Mutations in a minibinder against MraZ

The target was the transcriptional regulator MraZ from Planctomycetota.

Target sequence: MTDSFDLFLGEWPRTIDDRFRLSLPPEWVEPLAVDTANCTLAKERPGCLSLWNTKQWQGWLSNGVELLQSKIRSGRLDRRTESVQLVGRLLSTRHYTLPIAGRGRIAIPDAFREFLGVEPGGDVLIVGAAVCVEIWRPASWSQHIGDQMPGFRQLFDQLTE

Starting binder sequence: GKEEVMKKILEMAIEDPDIDVSELKKIADENDVDPAAVLKYATEDVGYYNIFVMLVLFKLVLD

The predicted pose of the binder on its target:
């Protein structure tokens, strides 16, 4: 039986409107929203947000939560309070579950807009990253690809010698 | 310096998110680097939040 699991592959230019909304590629809406009308937005790196199926994201998040709960239960918080607080803040603030509205639209929350670094009316690139979707500020994408391509080219050159 | 060690640990986690955190902890201990400082470096100085790498660093910090 063929699984319905699809990889996110491709690149689509989009425009962020005046209310920081954008349209997802239509073929990606169902995989992102399977079982729910929601997806999960996460910070990736400056100028890049990632977008996940929420169930898959919660699976990864649970590992971090379990680590934190284990340290709290051990009663050694006073020796590790700052580390526990840092992890807790990162688990609480780097992701946000948001609805996928009609026509596959999502609205980027205020807390993620500066990290993405795109003004309303500006362009973004929506990029498939196999297990998730990414939303890139174009300048950051260009830099990211430029940084990756020299090393990738060297590898291919070595293979053809 | 300590920043070069934190960068090395971050790069190792990026290269292999399945890395045994004991390898990272050994490097941190040998160079007197606090694992929490590595996490702060990754998130505050580099701005890198990839979930697979963050889970490695969380494990390092909380061990």
């Amino acid at each position: 039986m063929t699984d319905s699991f699809d990889l996110f592959l491709g690149e689509w230019p989009r425009t962020i409107d005046d209310r920081f909304r954008l349209s997802l590629p239509p073929e990606w809406v169902e995989p992102l929203a399977v079982d729910t009308a929601n997806c999960t937005l996460a910070k990736e790196r400056p100028g890049c947000l990632s977008l996940w199926n929420t169930k898959q994201w919660q699976g990864w998040l649970s590992n971090g939560v379990e680590l934190l709960q284990s340290k709290i239960r051990s009663g050694r918080l006073d020796r590790r309070t700052e580390s526990v607080q840092l992890v807790g803040r990162l688990l609480s603030t780097r992701h946000y579950t948001l609805p996928i509205a009609g026509r596959g639209r999502i609205a980027i929350p205020d807390a993620f807009r500066e990290f993405l670094g795109v003004e309303p009316g500006g362009d973004v690139l929506i990029v498939g990253a196999a297990v998730c979707v990414e939303i890139w500020r174009p300048a950051s994408w260009s830099q990211h690809i430029g940084d990756q391509m020299p090393g990738f080219r060297q590898l291919f050159d070595q293979l053809t010698e | 310096g300590k920043e070069e060690v934190m960068k090395k640990i971050l790069e190792m986690a990026i290269e292999d998110p399945d890395i045994d955190v004991s390898e990272l902890k050994k490097i941190a201990d040998e160079n007197d680097v606090d694992p929490a400082a590595v996490l702060k470096y990754a998130t505050e100085d580099v701005g890198y939040y990839n979930i697979f790498v963050m889970l490695v660093l969380f494990k390092l910090v909380l061990d």

Nothing was measured in a laboratory: every structure and outcome here was a computed prediction.

1. For binding to the target, mutating the binder's Phe58 to Trp was predicted to be very harmful. In the starting design, this residue of helix 4 lay against the target's Val87, Leu90 and Leu91, whereas the variant could not be placed reliably. Tryptophan is also hydrophobic, so its larger ring may simply have been a poor fit for this aliphatic patch.

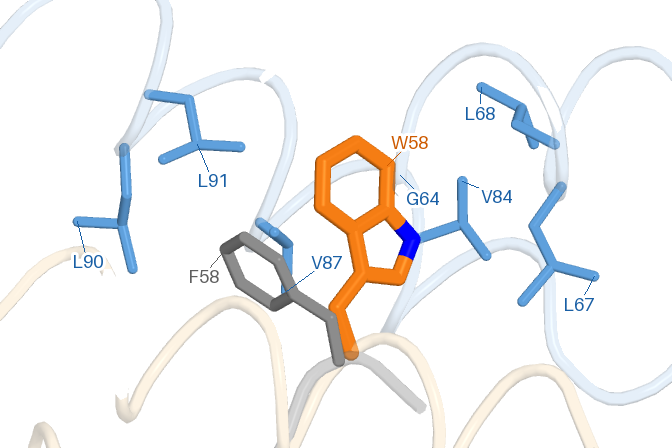
Phe58 to Trp, with the old side chain in gray, the new one in orange and target residues, including Val87, Leu90 and Leu91, in blue. Dashes in these pictures mark polar contacts in a single prediction; the discussion ignores those that don't recur across predictions.

2. With Val61 to Ala applied to the starting design, predicted binding was greatly reduced. The valine, in helix 4, had rested on the target's Ser83, and the variant had no dependable binding mode. A lone methyl group probably could not cover the same surface.

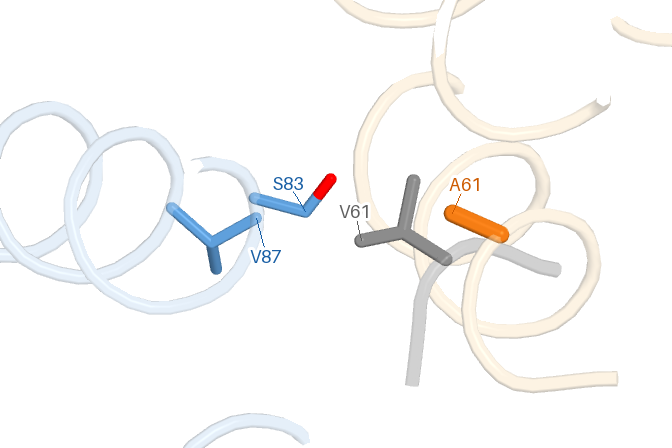
Val61 to Ala, beside the target's Ser83 and Val87.

3. Under Leu62 to Ile, computed affinity went down sharply. At the end of helix 4, the leucine had contacted the target's Leu67, Val84 and Val87 and made a backbone hydrogen bond with its Lys71. The variant's position was uncertain. Since isoleucine has the same size but branches nearer the backbone, shape appeared to matter here.

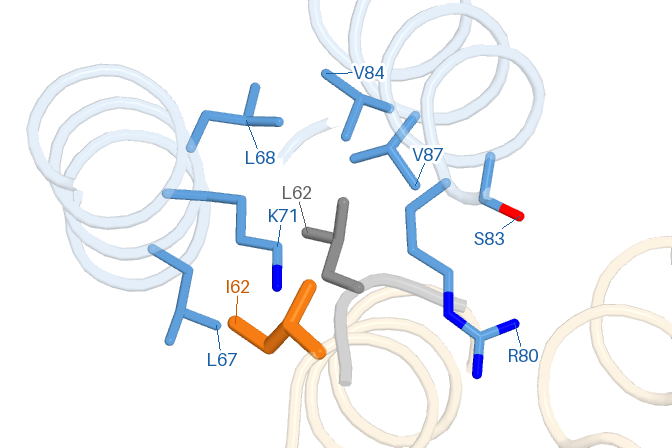
Leu62 to Ile, among target residues including Leu67, Lys71, Val84 and Val87.

4. Val61 to Lys was highly detrimental to modelled binding. No convincing complex emerged to show what became of the contact with the target's Ser83. Taken with the alanine result, this suggested that a compact, branched, nonpolar group suited the site better than either a smaller or a long, charged one.

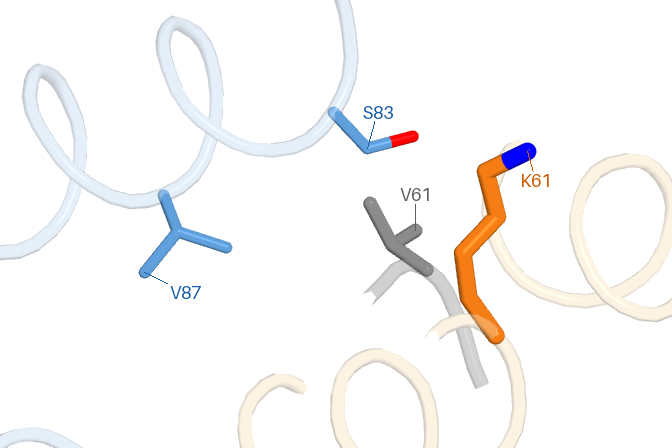
Val61 to Lys, with the target's Ser83 and Val87.

5. With Asp63 to Ala in place, binding was expected to be much weaker. The binder's terminal aspartate had only grazed the target's Lys71, yet the variant lacked a reliable placement. Loss of negative charge near a lysine may have contributed, but so slight a contact did not explain so large an effect.

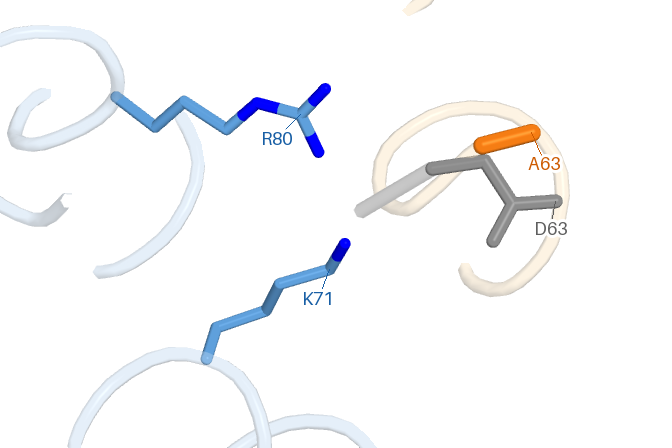
Asp63 to Ala, overlaid on the earlier design's pose, near the target's Lys71 and Arg80.

6. Under Phe58 to Lys together with Leu62 to Asp, predicted affinity fell steeply. Both original side chains had met hydrophobic target residues, with Val87 common to the two, and the variant found no well-defined orientation. Burying charges there would presumably have been costly, although neither mutation's share could be separated.

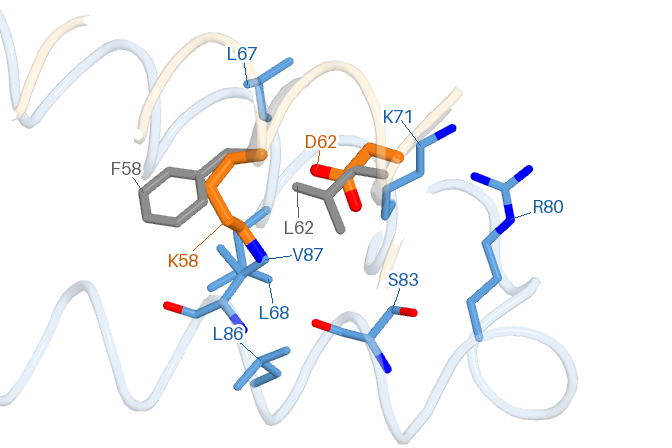
Phe58 to Lys and Leu62 to Asp, overlaid on the earlier design's pose, with target residues including Leu67, Lys71 and Val87.

7. For binding to the target, Lys59 to Asp was computed to be severely damaging. This lysine of helix 4 had lain along the target's Leu67, and without it the arrangement of the complex was doubtful. Lysine's methylene groups can cover a hydrophobic neighbor, a role that the short, charged aspartate was unlikely to fill.

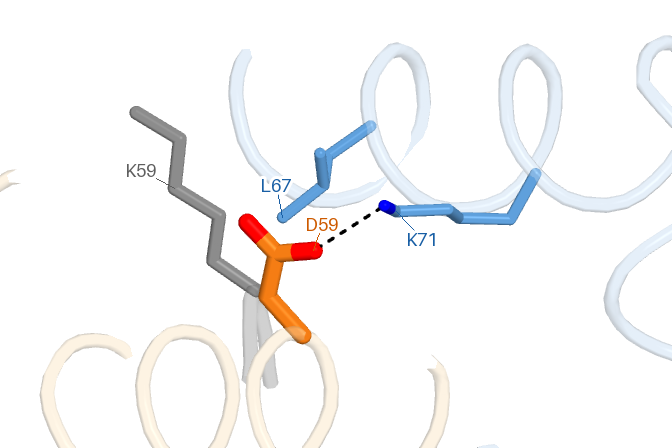
Lys59 to Asp, next to the target's Leu67 and Lys71.

8. With Phe58 to Tyr applied, modelled binding was greatly diminished, and no trustworthy pose remained. The mutation added only a hydroxyl to the ring that had faced the target's Val87, Leu90 and Leu91. As with tryptophan, the likely difficulty was extra bulk and a polar group among side chains that offer no hydrogen-bond partner.

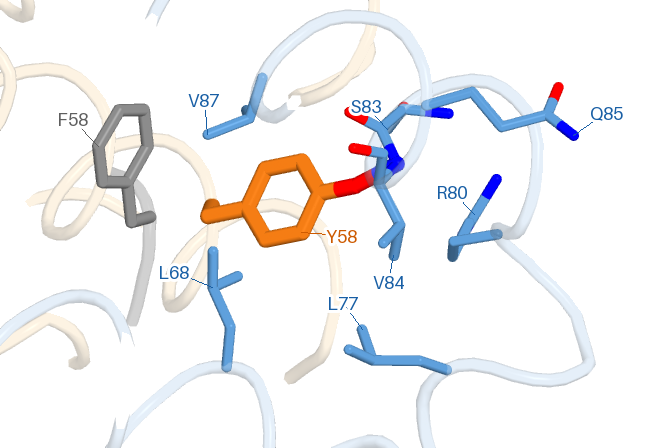
Phe58 to Tyr, with target residues including Ser83, Val84 and Val87.

9. Under Asp63 to Trp, expected affinity dropped far below that of the starting design. The aspartate's glancing contact with the target's Lys71 gave way to an unresolved complex. Small and large uncharged replacements had now fared alike, hinting at a role for the carboxylate that the contacts did not establish.

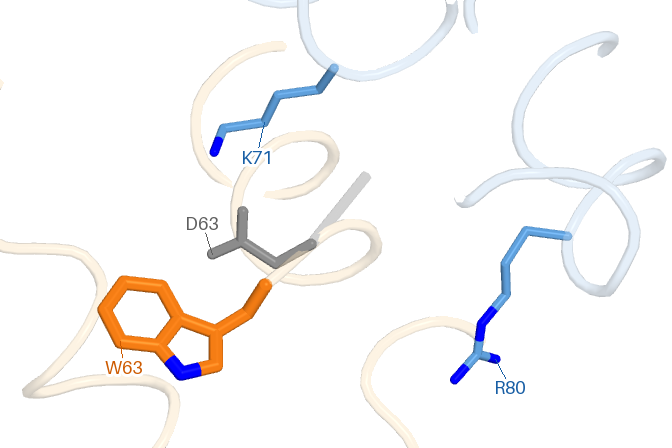
Asp63 to Trp, near the target's Lys71 and Arg80.

10. For binding to the target, Ala36 to Leu was predicted to be beneficial. The alanine, in helix 3, had scarcely reached the target's Ser83 and Leu86, whereas leucine settled against its Glu82 and Ser83. The binder's Lys40 also gained a salt bridge with that glutamate and its Leu62 a contact with that serine, while its Tyr49 lost packing against the target's Glu44. The longer side chain probably filled spare room between the helices. This variant became the current lead.

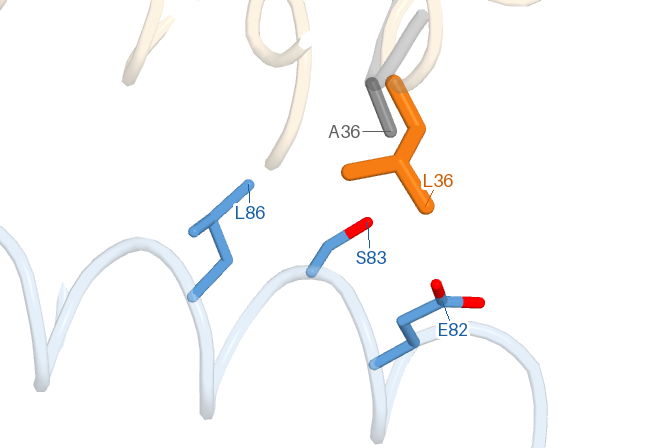
Ala36 to Leu, with the target's Glu82, Ser83 and Leu86.

11. With Thr43 to Ile added to the current lead, predicted binding was much reduced. The threonine, in helix 3, had touched the target's Leu90, and the variant could not be positioned with confidence. Although isoleucine is a natural partner for leucine, the site may have lacked room for it or favored a hydroxyl.

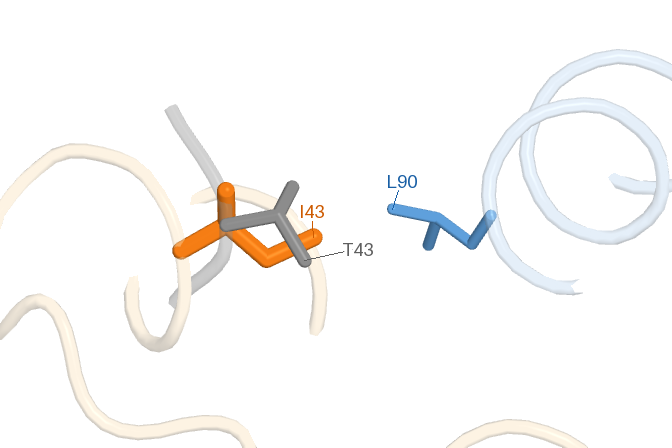
Thr43 to Ile, beside the target's Leu90.

12. Under Lys59 to His and Val61 to Ser, computed affinity went down heavily, leaving the binding mode undetermined. In the current lead, Lys59 had met the target's Leu67, while Val61 had contacted the target's Ser83 and made a backbone hydrogen bond with its Arg80. Both mutations removed aliphatic surface, and either could have been responsible.

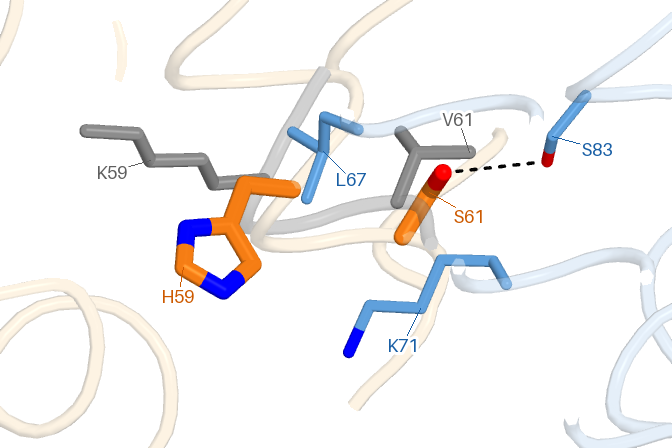
Lys59 to His and Val61 to Ser, with the target's Leu67, Lys71 and Ser83.

13. Glu15 to Lys combined with Leu55 to Asp was favorable for modelled binding. Position 15, in helix 1, had no persistent target contact before or after. In helix 4, Leu55 had leaned on the target's Asn63, whereas Asp55 formed a hydrogen bond with its Trp60. The binder's Ile51 gained packing and a backbone hydrogen bond with that tryptophan, while its Phe52 lost contact with it and its Leu62 lost the backbone bond to the target's Lys71. The rearrangement around the tryptophan was a plausible cause, but neither mutation was tested alone. Both joined Leu36 in the current lead.

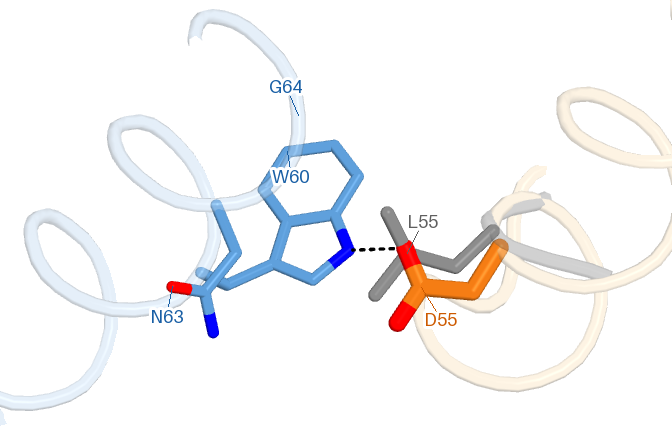
Leu55 to Asp, with the target's Trp60, Asn63 and Gly64.

14. With Thr43 to Glu applied, binding was expected to be far weaker than in the current lead. Glutamate still contacted the target's Leu90, but the hydrogen bond between the binder's Asp55 and the target's Trp60 disappeared. A longer, charged side chain probably sat poorly against leucine and may have shifted the binder.

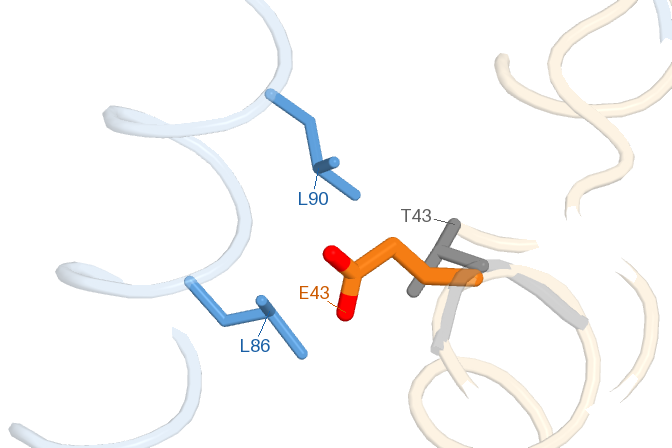
Thr43 to Glu, beside the target's Leu86 and Leu90.

15. Under Leu39 to Glu and Ile51 to Thr, predicted affinity declined steeply, and no credible complex was obtained. Leu39, in helix 3, had covered the target's Leu86 and Leu90, and Ile51, in helix 4, its Trp52, Trp57 and Trp60. Both mutations brought polarity to largely nonpolar contacts, which probably explained the loss, though their separate effects were unknown.

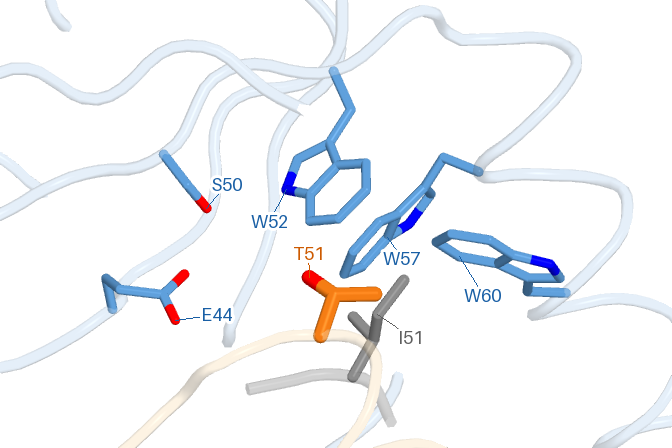
Ile51 to Thr, among target residues including Trp52, Trp57 and Trp60.

16. For binding to the target, Leu39 to Phe with Asp55 to Asn was computed to be very harmful. Phenylalanine kept the contacts with the target's Leu86 and Leu90, but asparagine only brushed its Trp60, Asn63 and Gly64. Binder positions 51 and 55 both lost their hydrogen bonds to that tryptophan, and the binder's Lys25 approached the target's like-charged Arg80. New packing of the binder's Lys40 and Tyr49 against the target's Leu86 and Glu44, respectively, apparently did not compensate. The bulkier ring may have displaced helix 3, but its effect was not isolated.

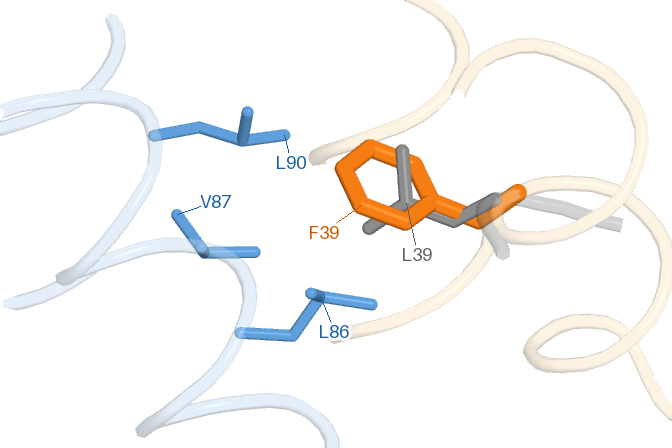
Leu39 to Phe, with the target's Leu86, Val87 and Leu90.

17. With Thr43 to Ser and Asp55 to Asn applied, predicted binding was roughly maintained, and the current lead was kept. Serine preserved the contact with the target's Leu90. Asparagine again only skimmed the target's Trp60, and the hydrogen bonds from binder positions 51 and 55 were lost. However, the binder's Phe52 regained that tryptophan, and its Val61 made a backbone hydrogen bond with the target's Arg80. The lost bonds thus seemed dispensable, which cast suspicion on Phe39 in the preceding variant, unless serine had offset a cost here.

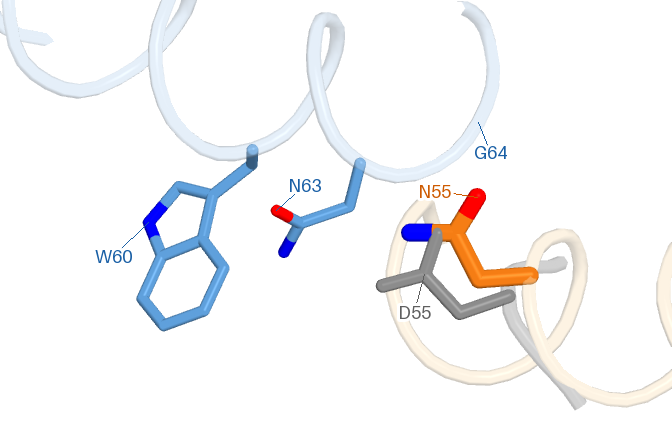
Asp55 to Asn, with the target's Trp60, Asn63 and Gly64.

The best design overall was variant 13, which carried Glu15 to Lys, Ala36 to Leu and Leu55 to Asp. Its interface was modelled with confidence, and it was predicted to bind far better than the starting design.

Final binder sequence: GKEEVMKKILEMAIKDPDIDVSELKKIADENDVDPLAVLKYATEDVGYYNIFVMDVLFKLVLD

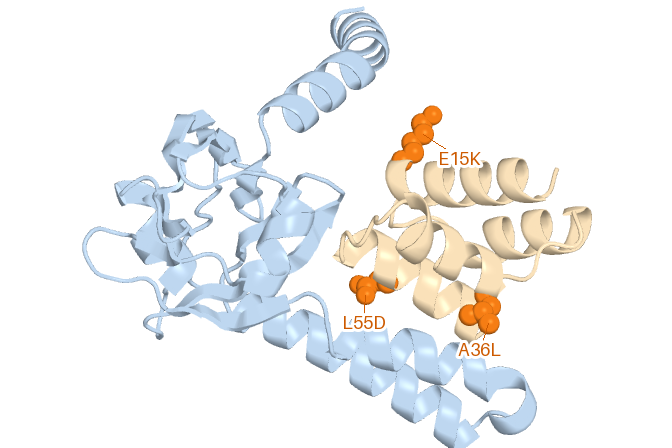
The whole final complex, with the target in pale blue, the binder in pale orange and the side chains that differ from the start as orange spheres.

The predictions favored a binder that covered the target's hydrophobic helical surface with closely fitting side chains. In helix 4, this meant phenylalanine at 58, valine at 61 and leucine at 62, facing the target's Leu67 and its stretch from Ser83 to Leu91. In helix 3, it meant leucines at 36 and 39 and a small hydroxyl-bearing residue at 43, with Lys40 paired to the target's Glu82.

At a second patch, the binder's nonpolar Ile51 and Phe52 met the target's tryptophans, and position 55 accommodated aspartate or, alongside Ser43, asparagine. The binder's loop from Tyr48 to Asn50 added aromatic packing and hydrogen bonds around the target's Glu44, although no mutation tested it.

The predictions disfavored charges at the nonpolar contacts, larger residues at binder positions 43 and 58, a smaller one at 61 and altered branching at 62. They also favored keeping the binder's Lys59 and Asp63, despite their sparse contacts. Added bulk was rewarded at position 36, where the original side chain had hardly reached the target.